# Changing a nanobody against a sigma-70 region 2 protein

The target is an RNA polymerase sigma-70 region 2 domain-containing protein from Lachnospiraceae.

Target sequence: MEDQKIIALYFQRAETAITESKNKYSRLLLSISYGILKIMADAEECENDTYLKTWNAIPPKQPENLQAFLSKIVRNLSLDRYDSLHAEKRGGGEVPVVLEELSEVLPDKGAIPGESN

Starting nanobody (numbered sequentially along the chain): QVQLQESGGGLVQAGGSLKLSCTASGLTLSTVASGWFRQIARKKREFVASISGSDGSTNYLDSVKGRFIISRDDAKNTLYLQMNSLKPEDTAVYYCAAPDIDILSRRADAYDYWGQGTQVTVSS

The two are predicted to dock like this:
């Protein structure tokens, strides 16, 4: 299904919006989350949370790029969970470097000082 | 164009209180998460508190729980941080921040919009 049709389903409050989002993007979103978390159960939770957050954001959001929108959400949820799981650790896993498959999700905010904008 | 503007900082004695405000324009705070970060010179920004736009859920840094209260006035499109029982270690520049969606996050890199910051100094 075309992304604009999926977005229209969110605006119509049709629960099939979530189904169509899963059908199209589940593999991508799981790849992003598992790349960060390395735990499939946690990655699946982050994927499900992504659809719920999207459901509550659309409307009124109208993403120009639905793939990038979903990818940003799952990445941020996954990084937050990574930090929660490793809050006091020094060793073990390091925070993953942003992967190439995330190229559509790049708002250039990585060097935000407290005074940017 | 989104702008966030903090106010309410200043000098206060330990044990005192301050209330910070953050007025938003170009962004409706009831449709996104928003929160406060703080920064001591030459250190990373530290998460302080966040609030959800839709359901009002909150997160707090453990060291401020019970002392700081985040809240929002939707009619004024303004975020608040009530800071009680202030300690010298709370001395920092406080920043208002928001992502462009309603996701509570403790990570600064999840936030798209930032204010200019307001200085809070707690004397011992």
């Amino acid at each position: 299904m075309e992304d604009q049709k999926i977005i229209a389903l969110y605006f119509q409050r049709a629960e099939t919006a979530i189904t169509e989002s899963k059908n199209k993007y589940s593999r991508l979103l799981l790849s992003i989350s598992y790349g960060i978390l390395k735990i499939m159960a946690d990655a699946e939770e982050c994927e499900n949370d992504t659809y719920l957050k999207t459901w509550n954001a659309i409307p009124p959001k109208q993403p120009e790029n639905l793939q990038a929108f979903l990818s940003k959400i799952v990445r941020n949820l996954s990084l937050d969970r990574y930090d929660s799981l490793h809050a006091e650790k020094r060793g073990g896993g390091e925070v993953p470097v942003v992967l190439e498959e995330l190229s559509e999700v790049l708002p250039d905010k990585g060097a935000i000082p407290g005074e940017s904008n | 164009q989104v702008q966030l503007q903090e106010s309410g900082g200043g000098l206060v004695q330990a044990g005192g209180s301050l209330k910070l405000s953050c007025t938003a324009s170009g962004l409706t705070l009831s449709t996104v998460a928003s929160g406060w970060f703080r920064q001591i010179a030459r250190k990373k920004r530290e998460f302080v508190a966040s609030i959800s736009g839709s359901d009002g859920s909150t997160n707090y840094l453990d060291s401020v729980k019970g002392r700081f209260i985040i809240s929002r006035d939707d009619a004024k499109n303004t975020l608040y941080l009530q800071m009680n029982s202030l300690k010298p270690e709370d001395t920092a520049v406080y920043y208002c921040a928001a992502p462009d969606i309603d996701i509570l996050s403790r990570r600064a890199d999840a936030y798209d919009y930032w204010g200019q910051g307001t200085q809070v100094t707690v004397s011992s």

All structures and binding effects here were computed, and none has been tested experimentally.

## 1. I101F and Y111N

Both changes were in the binder's CDR3, where Ile101 lay against target Phe69 and Ile73, and Tyr111 had no steady contact with the target. The variant showed much poorer predicted binding than the start and could not be placed reliably on the target. A rigid ring may fit that hydrophobic spot less well than isoleucine, though losing Tyr111 could also have mattered. The starting sequence remained the working design.

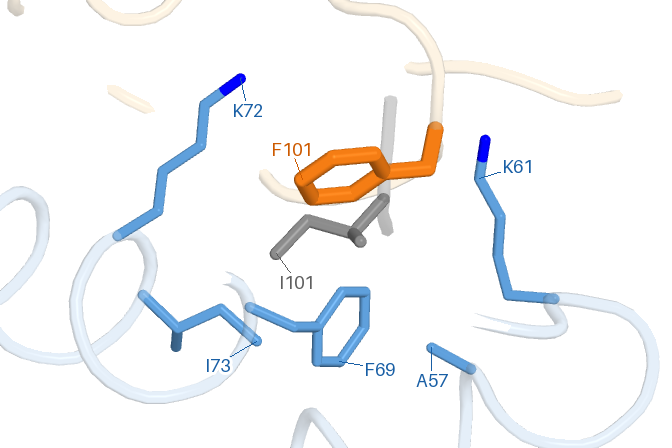
I101F near target Phe69 and Ile73, with the old side chain in gray, the new one in orange and target residues in blue. Dashes in these pictures mark polar contacts in a single prediction; the description keeps to bonds found in a majority of the models.

## 2. D100Y and A110I

In CDR3, Asp100 had a salt bridge to target Lys72, and it both touched target Lys61 and made a backbone hydrogen bond to it. Ala110 rested on target Asn76. As far as predicted binding went, the pair was beneficial, and this became the working design.

Tyr100 gave up the salt bridge, kept the Lys61 interactions and reached target Phe69, while Ile110 stayed on Asn76. The binder shifted, with Ile103 leaving target Lys53 and Arg107 leaving target Asp80. Extra nonpolar contact may have outweighed these losses, but neither change can be credited separately.

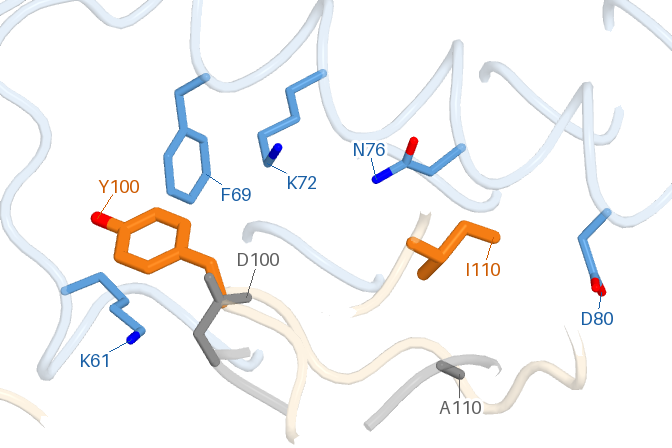
D100Y and A110I with target Lys61, Phe69, Lys72 and Asn76.

## 3. Y100T and Y111W

Tyr100 touched target Lys61 and Phe69, whereas Tyr111 had no regular partner. With these changes, the binder's modelled hold loosened sharply, and no dependable pose emerged. Threonine branches next to the backbone and tryptophan is bulky, so either might have disturbed the loop. Both were dropped.

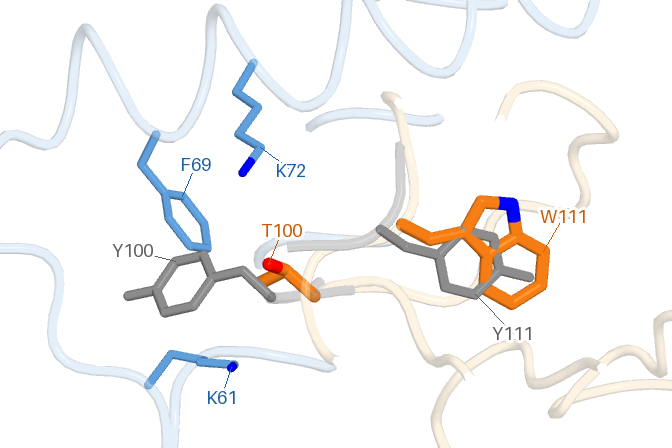
Y100T and Y111W, with target Lys61, Phe69 and Lys72 drawn.

## 4. R107K and Y111F

Arg107, also in CDR3, lay against target Leu79 and formed a salt bridge with target Asp83. Tyr111 stood clear of the target. According to the structural model, the pair greatly decreased binding and left the binder's position uncertain, so it was discarded. Lysine keeps the charge but lacks arginine's broad, flat hydrogen-bonding group, which may matter at Asp83. The loss of the Tyr111 hydroxyl could have contributed too.

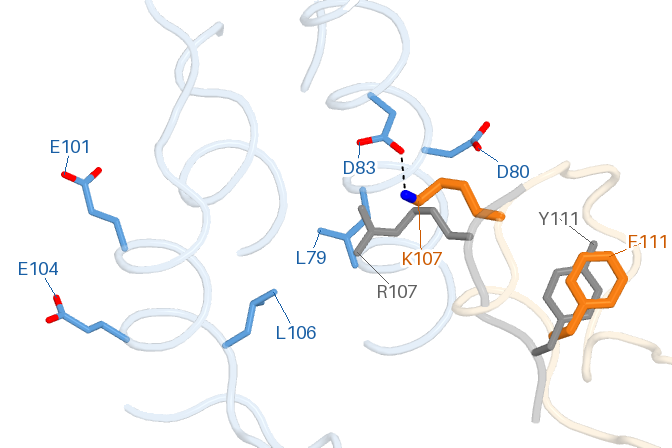
R107K and Y111F with target Leu79, Asp80 and Asp83.

## 5. I101D and I103S

These CDR3 isoleucines covered hydrophobic residues on the target helix, Ile101 sitting on Phe69 and Ile73, and Ile103 on Leu77. The thing to know about this pair is that it severely weakened the predicted interaction. No convincing complex was found, and the isoleucines stayed. Short polar side chains would cover that surface poorly, and burying an aspartate there would probably be costly.

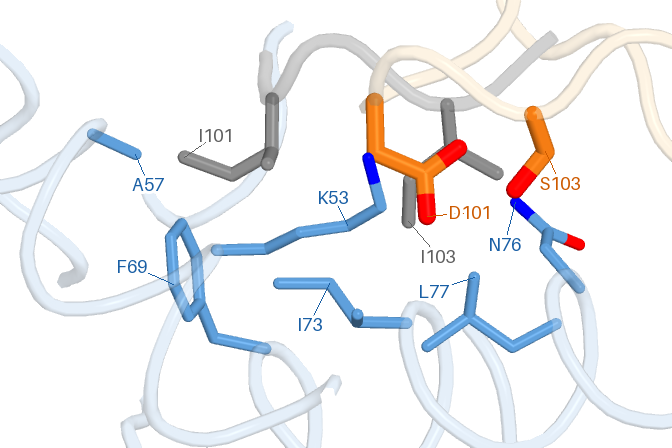
I101D and I103S near target Phe69, Ile73 and Leu77.

## 6. Y100H and D109Q

The Tyr100 ring lay against target Lys61 and Phe69, while Asp109 in CDR3 made no lasting contact. When introduced into this binder, the changes badly impaired predicted binding, leaving no trustworthy pose, and were not kept. Histidine may have been a poor partner for the lysine, or Asp109 may have supported the loop. The contacts cannot settle which.

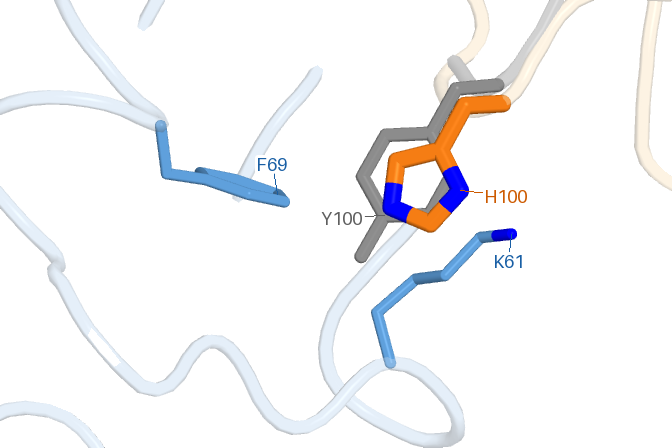
Y100H beside target Lys61 and Phe69, with the variant overlaid on the earlier design's pose.

## 7. Y100D and Y111F

This mutant put the original aspartate in place of Tyr100, which touched target Lys61 and Phe69, and removed the hydroxyl from the noncontacting Tyr111. It showed poorer predicted binding and was set aside.

In the shifted pose, Asp100 kept only the backbone hydrogen bond to Lys61, and Phe111 stayed off the target. The ring's packing was lost with no salt bridge to compensate, which may explain the decline in this particular setting.

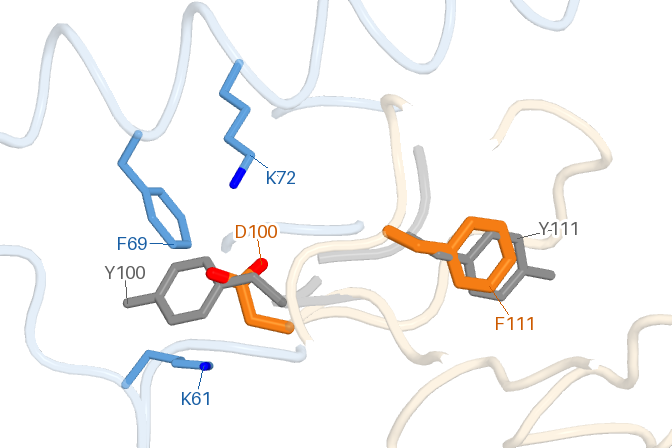
Y100D and Y111F with target Lys61, Phe69 and Lys72.

## 8. L104I and D112P

Within CDR3, Leu104 only grazed target Asp80, and Asp112 formed a salt bridge with target Lys72. For predicted binding, the combination was detrimental, so the working design stood.

The binder adopted a different pose, in which Ile104 made a backbone hydrogen bond to target Asn48 and Pro112 had no steady partner. Proline removes the charge and restricts the backbone, and either effect could have helped dislodge the loop.

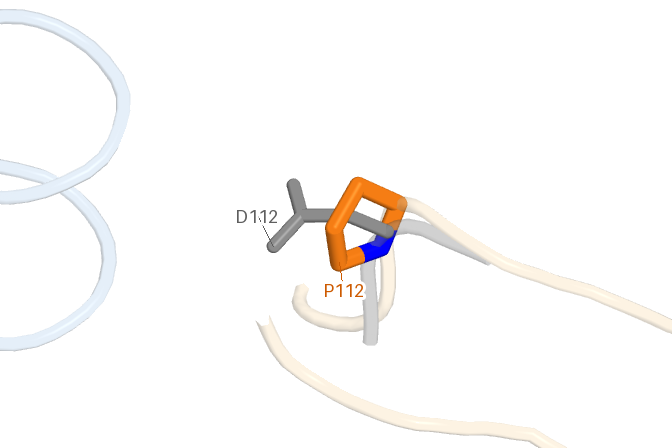
D112P, with the old binder overlaid on the new pose and no target residue near enough to draw.

## 9. Y111V and D112W

Tyr111 did not engage the target, but its neighbour Asp112 paired with target Lys72. With both replaced, the computed hold became far looser and the binder had no well-defined placement. Tryptophan cannot make that salt bridge, and valine may support the loop differently from tyrosine. Neither change was carried forward.

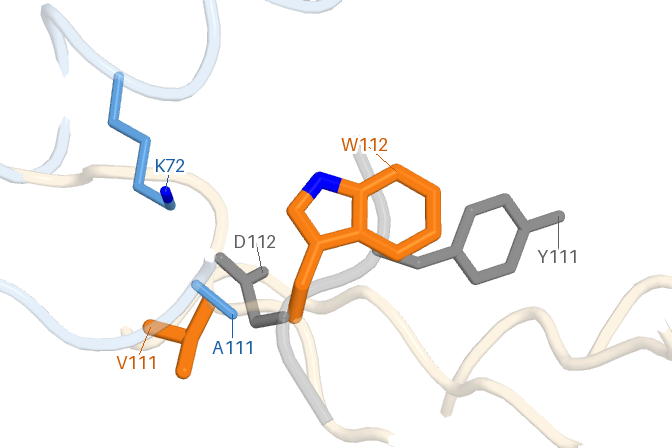
D112W and Y111V with target Lys72, the variant superimposed on the earlier design's pose.

## 10. I101W and Y111L

Here the changes fell on Ile101, seated on target Phe69 and Ile73, and on Tyr111, still without a partner. According to the model, binding decreased greatly, with no reliable pose, and the mutant was rejected. As with phenylalanine, the ring may have been too large. However, both aromatic replacements came with a Tyr111 change, so a size limit at 101 is only an inference.

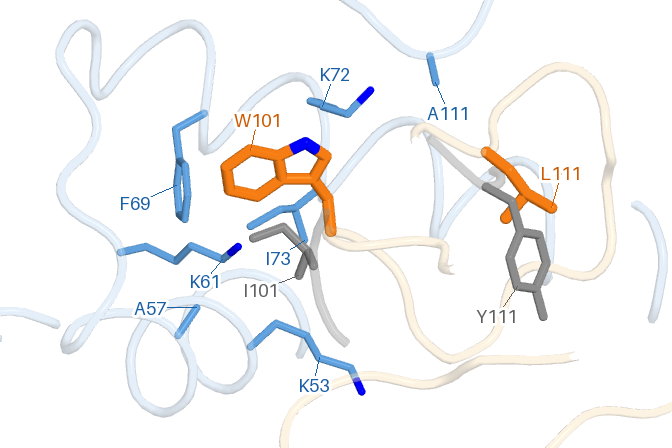
I101W and Y111L near target Phe69 and Ile73, with the variant placed on the earlier design's pose.

## 11. R107A and I110T

Arg107 contacted target Leu79 and Asp83, and Ile110 lay on target Asn76. These changes weakened the predicted interaction by a wide margin and were dropped.

Ala107 merely brushed Leu79, while Thr110 touched Asn76 and Leu79. As the binder shifted, its Arg106 met target Asp83 and its Asp109 formed a salt bridge with target Arg75, but its Ser105 lost a hydrogen bond to target Asp80. The new contacts apparently could not replace the original polar ones.

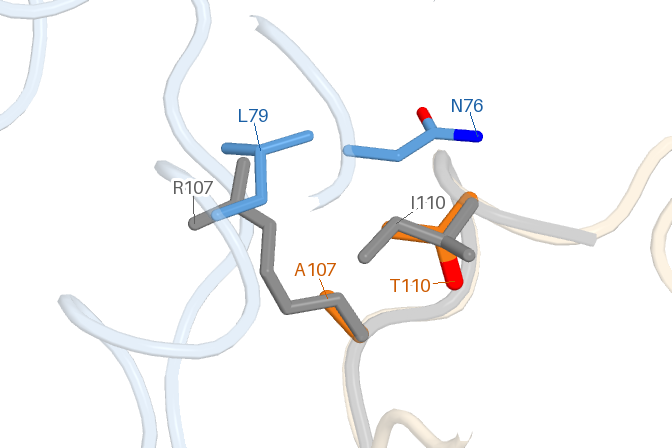
R107A and I110T with target Asn76 and Leu79, the old binder overlaid on the new pose.

## 12. Y100Q and S105R

Tyr100 packed against target Lys61 and Phe69, and Ser105 in CDR3 hydrogen-bonded to target Asp80. Introduced together, the changes heavily impaired predicted binding and gave no credible pose, so both were discarded. Arginine looks attractive beside an aspartate, but it may not fit where serine did. Glutamine also offers neither a ring nor a negative charge at 100.

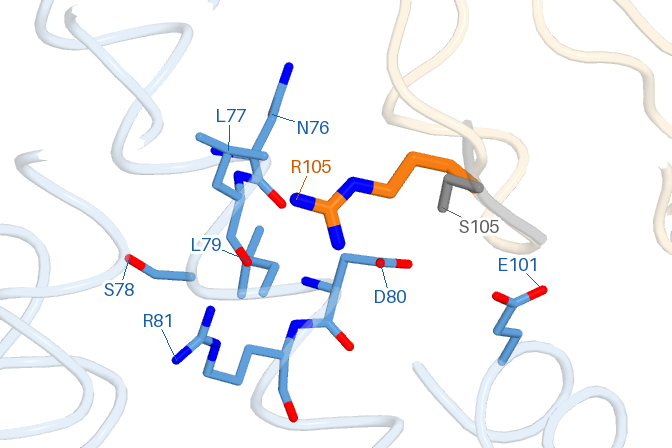
S105R near target Asn76, Leu77 and Asp80, with the variant superimposed on the earlier design's pose.

## 13. S54R and I103L

Ser54 in CDR2 had no steady contact, and Ile103 rested on target Leu77. The variant showed better predicted binding and became the working design, retaining Tyr100 and Ile110.

The pose shifted, with Arg54 lying against target Asn56 and Leu103 touching target Asn76 as well as Leu77. Arginine's length plausibly brought CDR2 within reach, and leucine's branching may have suited the helix surface. Their separate contributions are unknown.

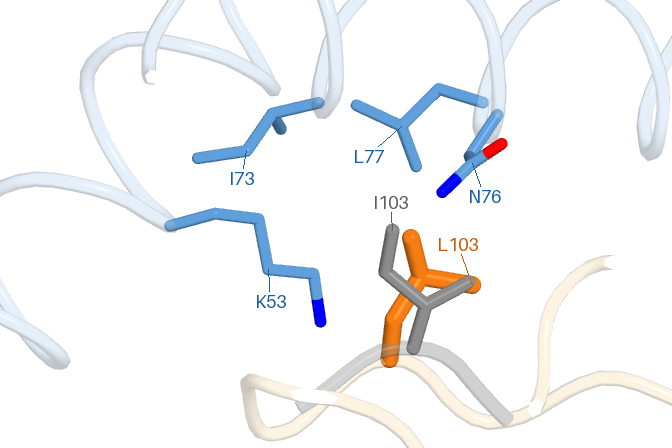
I103L with target Lys53, Ile73, Asn76 and Leu77.

## 14. R54K and I110L

Arg54 touched target Asn56, and Ile110 touched target Asn76. As far as computed binding went, this pair was strongly detrimental and was not adopted.

Lys54 made no steady contact in the shifted pose, although Leu110 remained on Asn76. This suggests that positive charge alone was insufficient at 54, where arginine's flat end can lie against an amide. Leucine's different shape may also have moved the loop.

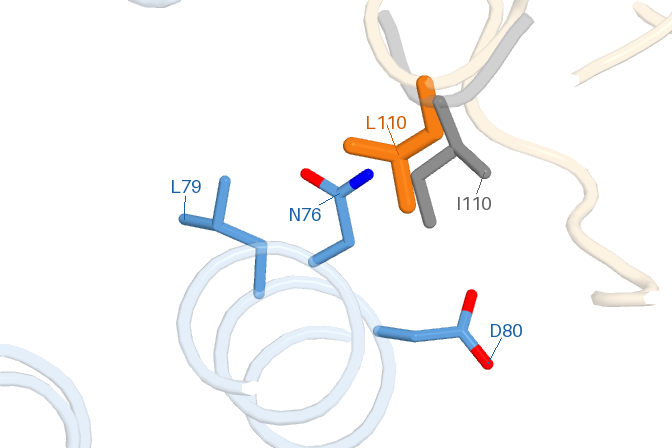
I110L with target Asn76, Leu79 and Asp80, the old binder placed on the new pose.

## 15. L104W and R107K

Leu104 was scarcely in contact with target Asp80, while Arg107 engaged target Leu79 and Asp83. With these changes, the predicted hold loosened drastically and the binder could not be positioned with confidence. Lysine at 107 again accompanied a large loss, though the bulk of Trp104 was another possible cause. The working design stayed as it was.

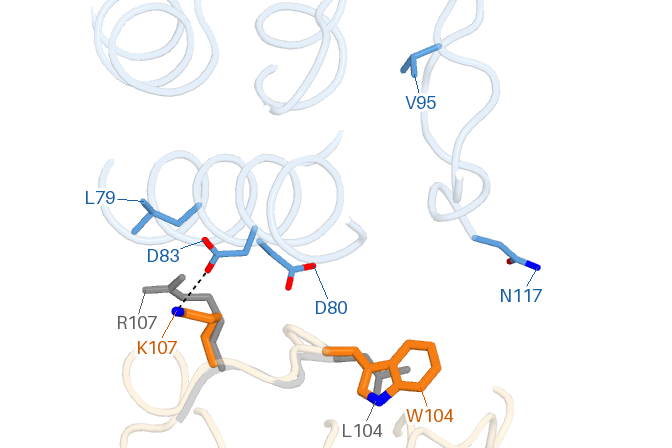
R107K and L104W with target Leu79, Asp80, Asp83 and Val95.

## 16. Y100D and R107Y

Tyr100 now touched target Phe69 and made a backbone hydrogen bond to target Lys61. Arg107 still lay on target Leu79 and paired with target Asp83. According to the model, the changes decreased binding greatly, and they were dropped.

Asp100 formed a salt bridge with Lys61, while Tyr107 kept the Leu79 contact but offered Asp83 only a hydrogen bond. The binder shifted, its Ser105 switching from target Asp80 to Asn76 and its Ile110 meeting target Lys72. Weaker pairing with the two target aspartates is a likely explanation.

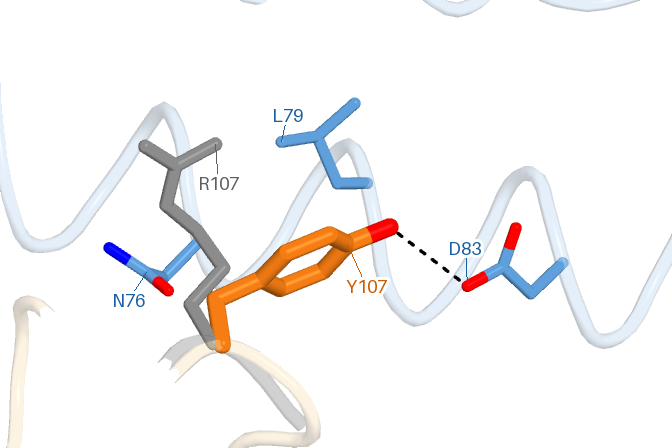
R107Y with target Asn76, Leu79 and Asp83, the old binder superimposed on the new pose.

## 17. Y100D and I110A

This mutant restored the starting residues in place of Tyr100, beside target Lys61 and Phe69, and Ile110, on target Asn76. The pair strengthened the predicted interaction and was kept.

After a shift in pose, Asp100 formed salt bridges with both target Lys61 and Lys72, and Ala110 still touched Asn76. The smaller alanine may have let the loop settle between the lysines. Since the opposite swap had helped in mutant 2, the preference seems to depend on context, here the presence of Arg54 and Leu103.

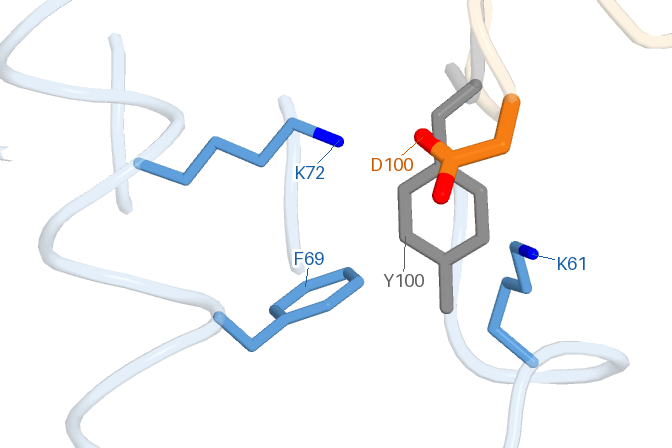
Y100D with target Lys61, Phe69 and Lys72.

## What the predictions favor

The best design came from mutant 17: QVQLQESGGGLVQAGGSLKLSCTASGLTLSTVASGWFRQIARKKREFVASISGRDGSTNYLDSVKGRFIISRDDAKNTLYLQMNSLKPEDTAVYYCAAPDIDLLSRRADAYDYWGQGTQVTVSS

It differed from the start only by S54R and I103L, yet its predicted binding was far better and its interface was modelled with confidence.

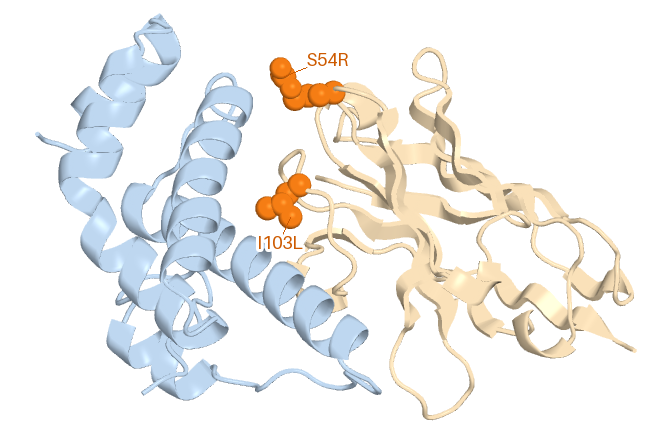
The final complex, with the target in pale blue, the binder in pale orange and side chains that differ from the start as orange spheres.

The predictions favor a CDR3 with a medium-sized aliphatic centre. Binder Ile101 covered target Ala57, Lys61, Phe69 and Ile73, and Leu103 covered target Leu77. Between them, binder Asp102 made a backbone hydrogen bond to target Lys53.

Around that centre, they favor matched charges and polar groups: Asp100 for target Lys61 and Lys72, Asp112 for Lys72, a small Ser105 for target Asp80, and Arg107 for target Leu79 and Asp83. With Arg54 reaching from CDR2 to target Asn56, Asp100 was best paired with a small Ala110 on target Asn76.

They argue against rings or charge at 101, a small polar residue at 103, and replacing Ser105, Asp112 or either Arg54 or Arg107, even with lysine for the arginines. Every mutant that altered Tyr111 also lost ground despite its lack of target contact, so it may support the loop. All of these changes came in pairs, which leaves each single-position rule an inference.